# Fitting a helical minibinder to a dehydrogenase domain

A lone cysteine sits at the end of a helix in the target, a UDP-glucose/GDP-mannose dehydrogenase C-terminal domain-containing protein from Alphaproteobacteria. With a nearby leucine, it forms a small nonpolar patch among charged side chains, and a 68-residue minibinder of three helices is modelled against it.

Target sequence: MPRHVVDELAKALDRRCGKALSRSRILIIGLAYKKNVPDIRESPSLRLIELIEEWGGKAEFHDPHVSEIPTTREHMAIKGRRSIELTEAALKDFDAVVVATDHDAIDYQTIADHALLILDTRNVFGRLGLARDTVVKA

Starting binder sequence: GEEEEERFSFLFRLLKFAMWRVIMRGDVEDMRDAYKQIKNLPPEKLRRLVRKAVKDVIKDYKEYLKKQ

The two are predicted to dock like this:
């Protein structure tokens, strides 16, 4: 699952933006393994971050329920990274946003309005009526 | 058609993001990538795209300066 998402991300960046994932900054939306909880155990988002960075890209995350990546045995290299604020200014610095966990508290309107490219793995933008030319379903 | 209008709208956003990064970080590689996506547009469409992107980037930069 995470490898498929990263493959689709790389294809979208190449096709839409002409940009390699290895030169891209990616914002992961949602670190928890399911919506509306802070539990990151077995979360695919942690693997997404690792895979993006193995490709040479840069990954950060936003999760309103998880402020910091805790120590885990499986993801020691990324422990201590903190959730970024989801703002227009922050979104200008990212080449793509990947929605991995569709927490209700996330400001999807701001993402829809200001992100360049959105890879939506949850169909949350479709469900909210925010589908735009920037949204790619994965 | 609708797909062409959506592609044009996306290219506008792409160009704005690339220009912004030149201004804010001196990063020209995004501009080179954006150029590859727009270089085959008819000249009229290319001119409209570039003019609109420049106007919006200037507007965004003015807002950035107000917040300094």

Every structure here, like every gain, loss or lack of change, is a computational estimate rather than a measurement. Each step edits the best design so far and is compared with it. Target residues are labelled as such, and all others belong to the binder.

## The nonpolar patch and its polar border

Step 1 is S9E/R13P, in helix 1. S9 hydrogen-bonds to target D133, while R13 bonds to the backbone of target D113 and A115 and rests against target L116 and T134. The variant ranks far worse and cannot be placed reliably on the target. Proline probably distorts the helix as well as removing arginine's bonds, and glutamate may repel target D133.

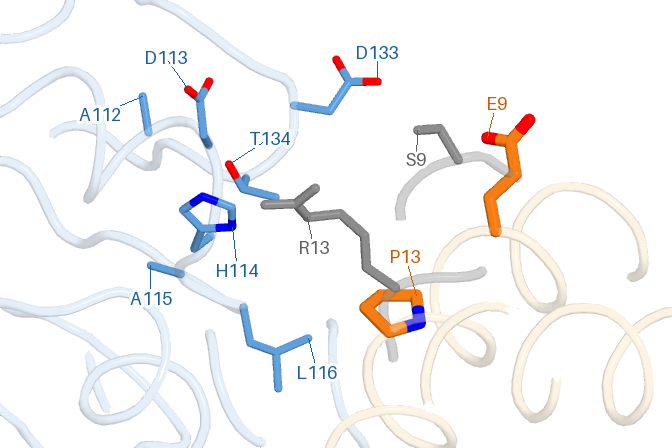
S9E/R13P near target D113, A115, L116 and D133, with old side chains gray, new ones orange and target residues blue. In every panel, a dashed line is a polar contact in that particular model; only those that persist from model to model count as bonds in the text.

Step 2, S9H/F10Y, changes the same serine along with F10, which lies against target R16, C17, L116 and T134 and makes a backbone hydrogen bond to target D133. The predicted effect is negative, and the binding mode becomes uncertain. Tyrosine's hydroxyl may be costly to bury here, though the bulkier histidine could also be responsible.

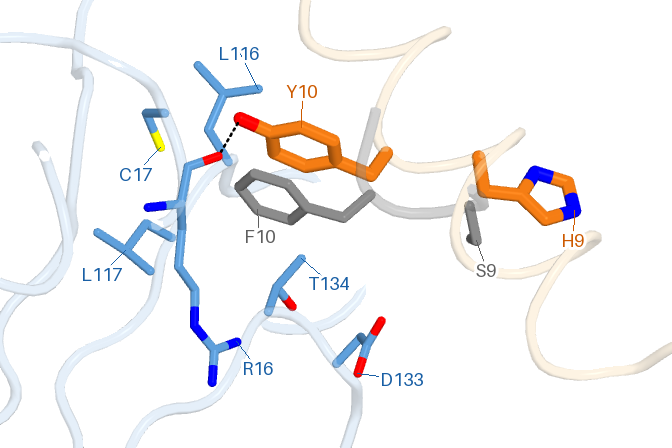
S9H/F10Y beside target R16, C17, L116 and D133.

Step 3 makes R21L/D30E. R21, in helix 1, forms a salt bridge with target D95 and hydrogen-bonds to the backbone of target K92 and F94. D30, in helix 2, pairs with target K19. The change is computed to be highly unfavorable, leaving no dependable model of the complex. A likely cause is that leucine can supply neither arginine's charge nor its side-chain hydrogen bonds.

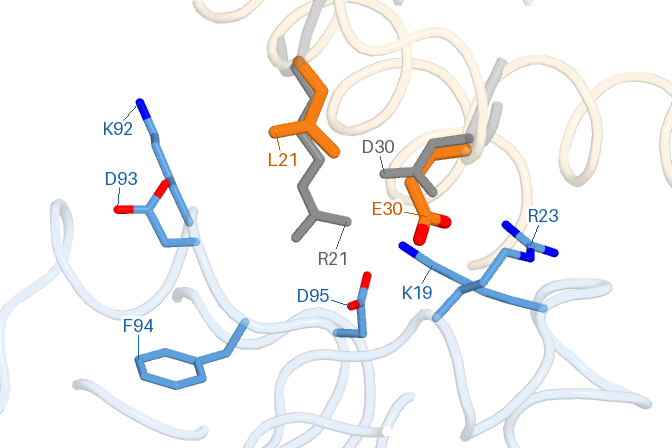
R21L/D30E laid onto the earlier design's pose, near target K19, K92, F94 and D95.

In step 4, F10Y/Q37N, both original residues touch target C17, F10 from helix 1 and Q37 from helix 2. This design is predicted to bind much more weakly, and its position is unresolved. The added hydroxyl may disturb the patch, while the shorter asparagine may fall short of it.

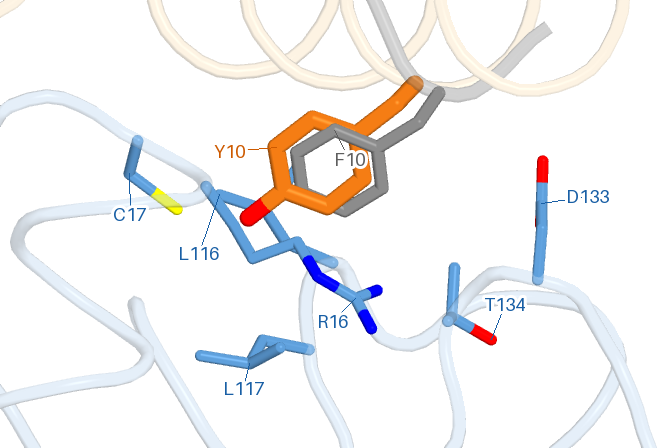
F10Y among target R16, C17, L116 and T134.

Step 5 is F17V/E29I. The F17 ring on helix 1 leans on target K92 and L116, whereas E29 on helix 2 only grazes target R23. The variant is inferior by the score, with no trustworthy contacts to inspect. Valine probably covers less surface than the ring, and both new residues branch close to the backbone, which helices tend to disfavor.

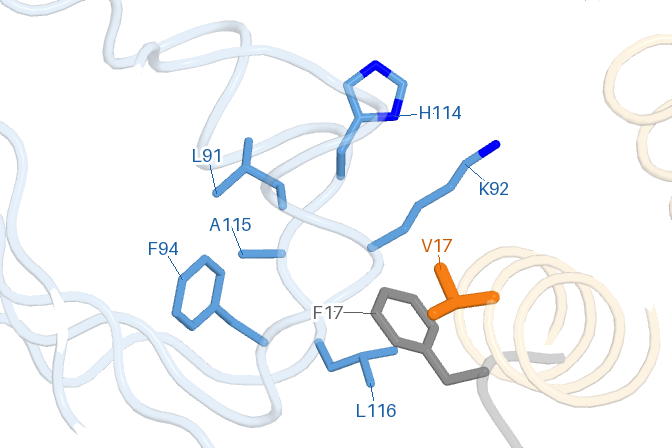
F17V near target K92, A115 and L116.

Step 6, S9K/R21G, replaces the serine bonded to target D133 and the arginine that holds target K92, F94 and D95. The predicted effect is strongly negative, and no clear docking emerges. Lysine could in principle pair with the nearby aspartate, but glycine removes the whole arginine side chain and may loosen the helix.

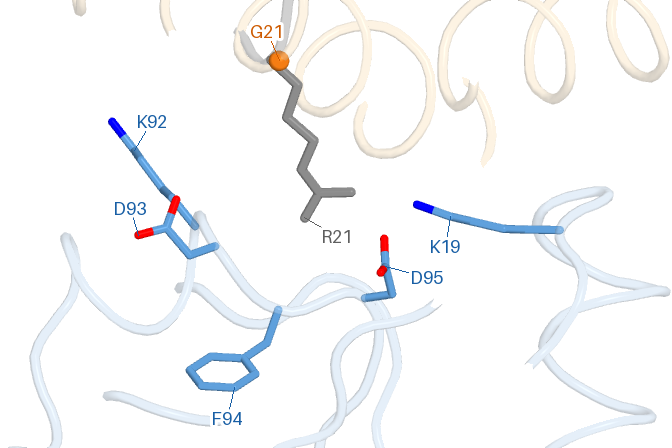
R21G superimposed on the earlier design's pose, with target K92, F94 and D95.

Step 7 tries L14K/D30E. L14, in helix 1, covers target C17 and L116, and D30 makes the salt bridge to target K19. The result ranks far worse and lacks a settled orientation. Placing a charge on the nonpolar patch is a plausible cause, although D30E, shared with step 3, may contribute.

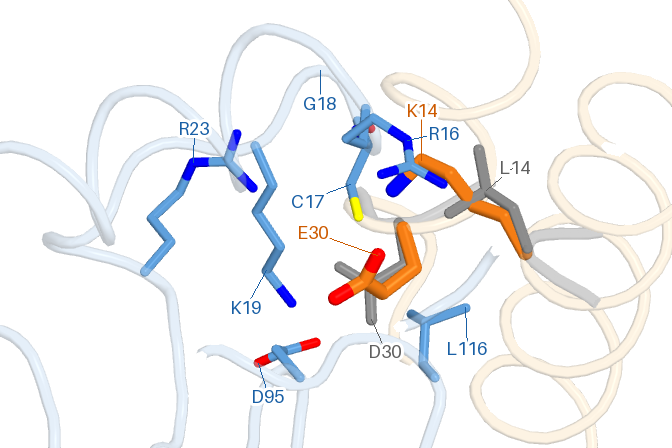
L14K/D30E laid onto the earlier design's pose, near target C17, K19 and L116.

Step 8 is E6A/D33S. E6, early in helix 1, lies against target D133. D33, in helix 2, touches target G18 and forms a salt bridge with target R23. The pair is computed to be favorable and is carried forward. A6 only brushes target D133, S33 hydrogen-bonds to the backbone of target G18, and Q37 gains a bond to the backbone of target R15. Removing an acid from beside another acid may help, as may the new backbone bonds, but their effects cannot be separated.

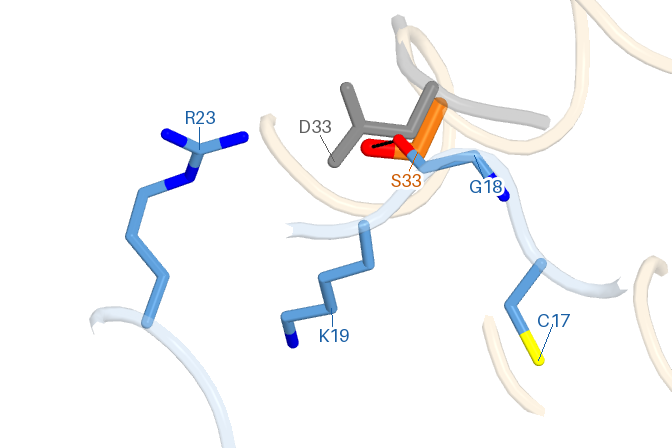
D33S beside target C17, G18, K19 and R23.

Step 9, L14M/R21Y, alters the leucine over target C17 and L116 and the arginine paired with target D95. Binding is predicted to be much weaker, with no reliable placement. Methionine stays nonpolar but changes shape, and tyrosine, like leucine and glycine before it, probably cannot reproduce arginine's polar network.

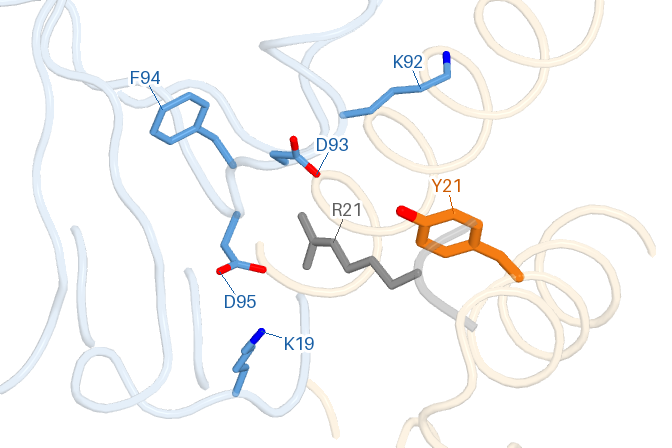
R21Y overlaid on the earlier design's pose, near target K92, F94 and D95.

Step 10 combines F10Y/R13P, at positions that both contact target L116 and T134. The combination is far inferior by the score, and its interface is undefined. The suspects are again a buried hydroxyl and a helix disrupted by proline.

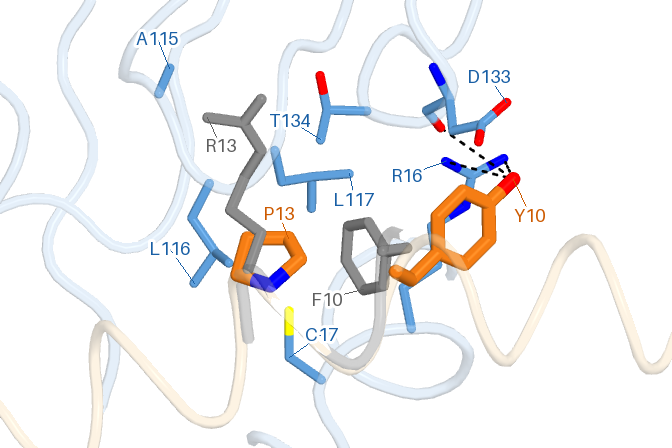
F10Y/R13P with target C17, A115, L116 and T134.

Step 11 makes F10R/A34I. F10 sits on the patch around target C17 and L116, and A34, in helix 2, has only a glancing contact with that cysteine. The edits are computed to be very unfavorable and yield no convincing complex. Arginine would bring charge onto a nonpolar surface, and isoleucine may crowd a space suited to alanine.

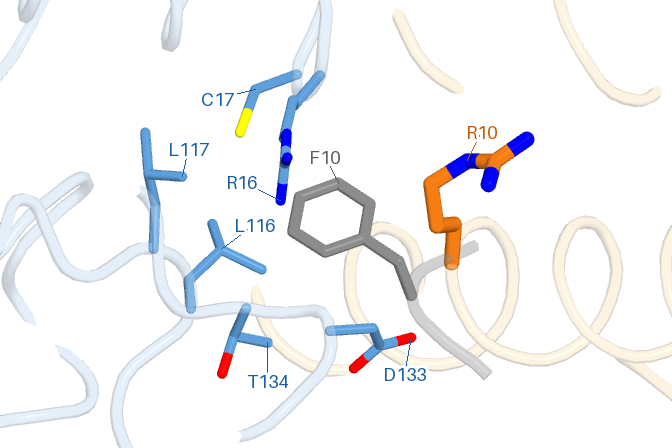
F10R near target R16, C17, L116 and T134.

## The outer surface and the flank around target K92

Step 12 is E2K/F12A, at helix 1 positions with no lasting target contact. The design ranks better and becomes the best design so far. Neither new residue engages the target steadily, and F17 loses a contact with target A115, so the contacts do not explain the gain.

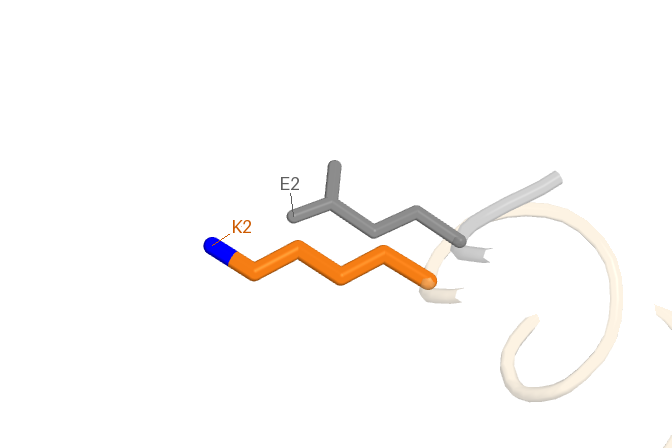
E2K, with no target residue close enough to be drawn.

Step 13 tries S9N/D60S. In the current model S9 has no consistent partner, while D60, in helix 3, lies against target K92 in a salt bridge, close to the like charge of target E88. The predicted effect is large and negative, with the binder's placement in doubt. Losing the salt bridge may matter, though asparagine's share is unknown.

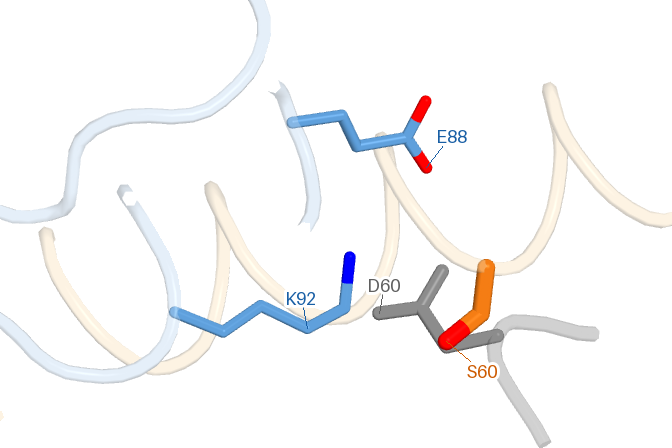
D60S laid onto the earlier design's pose, beside target E88 and K92.

Step 14, Q37L/D60K, changes the same partner of target K92 along with Q37, which now hydrogen-bonds to the backbone of target R15, R16 and G18 and touches target R16 and C17. The variant ranks far worse. L37 keeps only the contact with target C17. K60 pairs with target E88 but presses against the positive target K92, which F17 no longer touches. The new salt bridge apparently cannot offset the lost bonds and added repulsion.

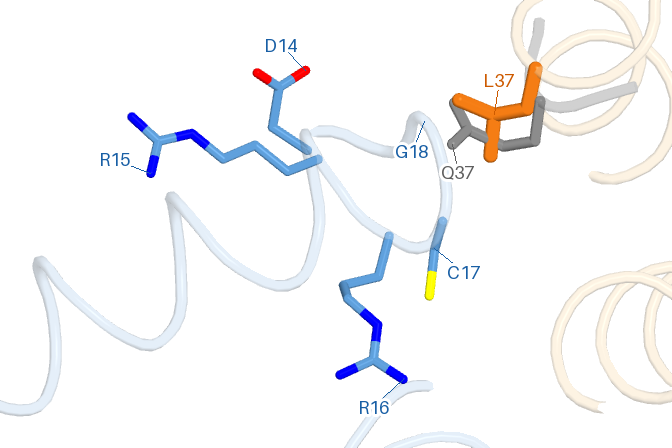
Q37L beside target R15, R16, C17 and G18.

Step 15 is W20S/R25I, toward the end of helix 1. W20 rests on target K92, and R25 forms a salt bridge with target D93. This design is predicted to bind far more weakly and has no well-defined pose. Serine is probably too small to cover the lysine's hydrocarbon stem, and isoleucine cannot pair with an acid.

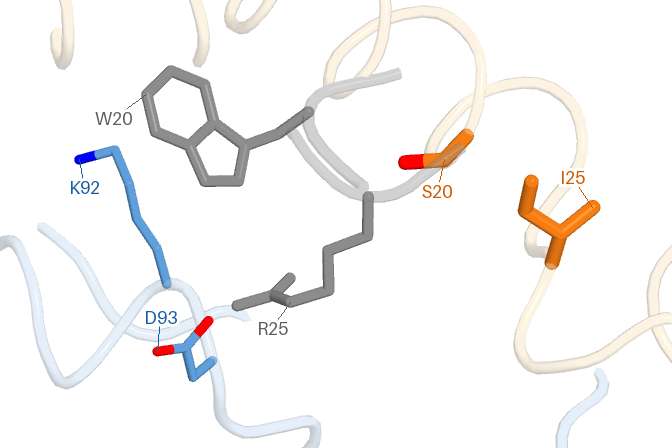
W20S/R25I near target K92 and D93.

## The edges at target G18 and E88

Step 16 makes K36R/E63R. K36, in helix 2, sits near the like charge of target R23, and E63, in helix 3, has no persistent target contact. The pair is superior by the score and is kept. R36 remains near target R23 but hydrogen-bonds to the backbone of target G18. R63 lies against target E88 in a salt bridge, despite the nearby target K92, and F17 regains its contact with target A115. Either arginine may help by reaching an available polar partner.

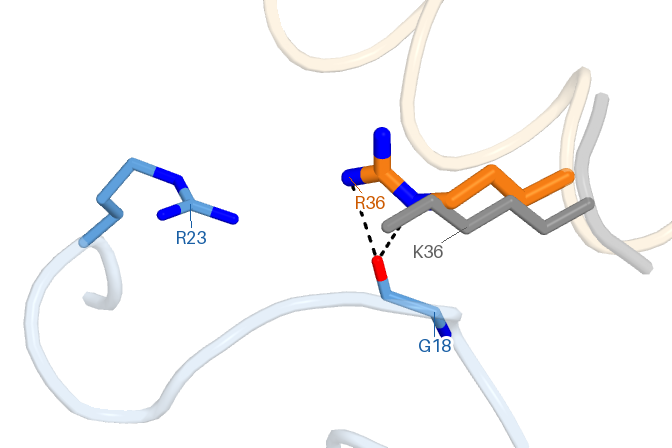
K36R beside target G18 and R23.

Step 17 is S33D/D60S. S33 now only skims target C17, G18 and K19, while D60 still pairs with target K92. The change is computed to be unfavorable. D33 restores the salt bridge to target R23, S60 hydrogen-bonds to target E88 while touching target K92, and R7 gains a bond to the backbone of target R16. However, Q37 loses its hold on target R15 and R16. That loss and the missing D60 salt bridge probably outweigh the additions.

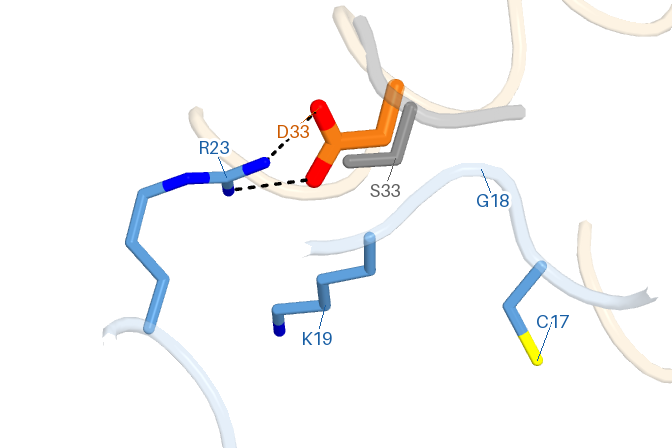
S33D near target C17, G18, K19 and R23.

## The whole interface

The best design overall comes from step 16 and carries E2K/E6A/F12A/D33S/K36R/E63R. It ranks far better than the start, and its interface is predicted with confidence.

Final binder sequence: GKEEEARFSFLARLLKFAMWRVIMRGDVEDMRSAYRQIKNLPPEKLRRLVRKAVKDVIKDYKRYLKKQ

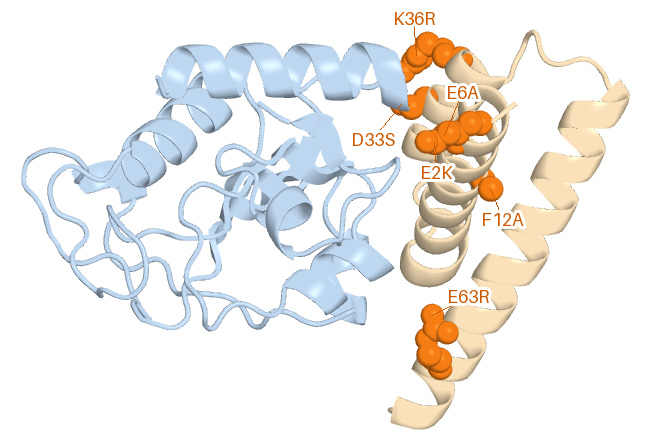
The final complex, with the target pale blue, the binder pale orange and side chains that differ from the start as orange spheres.

Because the edits come in pairs, preferences at single positions remain inferences. The predictions favor a nonpolar center, with F10 and L14 over target C17 and L116, and the aromatic F17 and W20 against target K92. Around it they favor long hydrogen-bonding side chains that reach the target's backbone: R13, R21, Q37 and possibly R36.

At the border they favor complementary charge, with R21 facing target D95, R25 facing target D93, D30 facing target K19, D60 facing target K92 and R63 facing target E88. Small neutral residues appear to suit positions 6 and 33. The predictions argue against putting charge or a hydroxyl on the central patch, placing proline or glycine within helix 1, shrinking the interface aromatics, and gaining a salt bridge at the cost of Q37's bonds to the target backbone.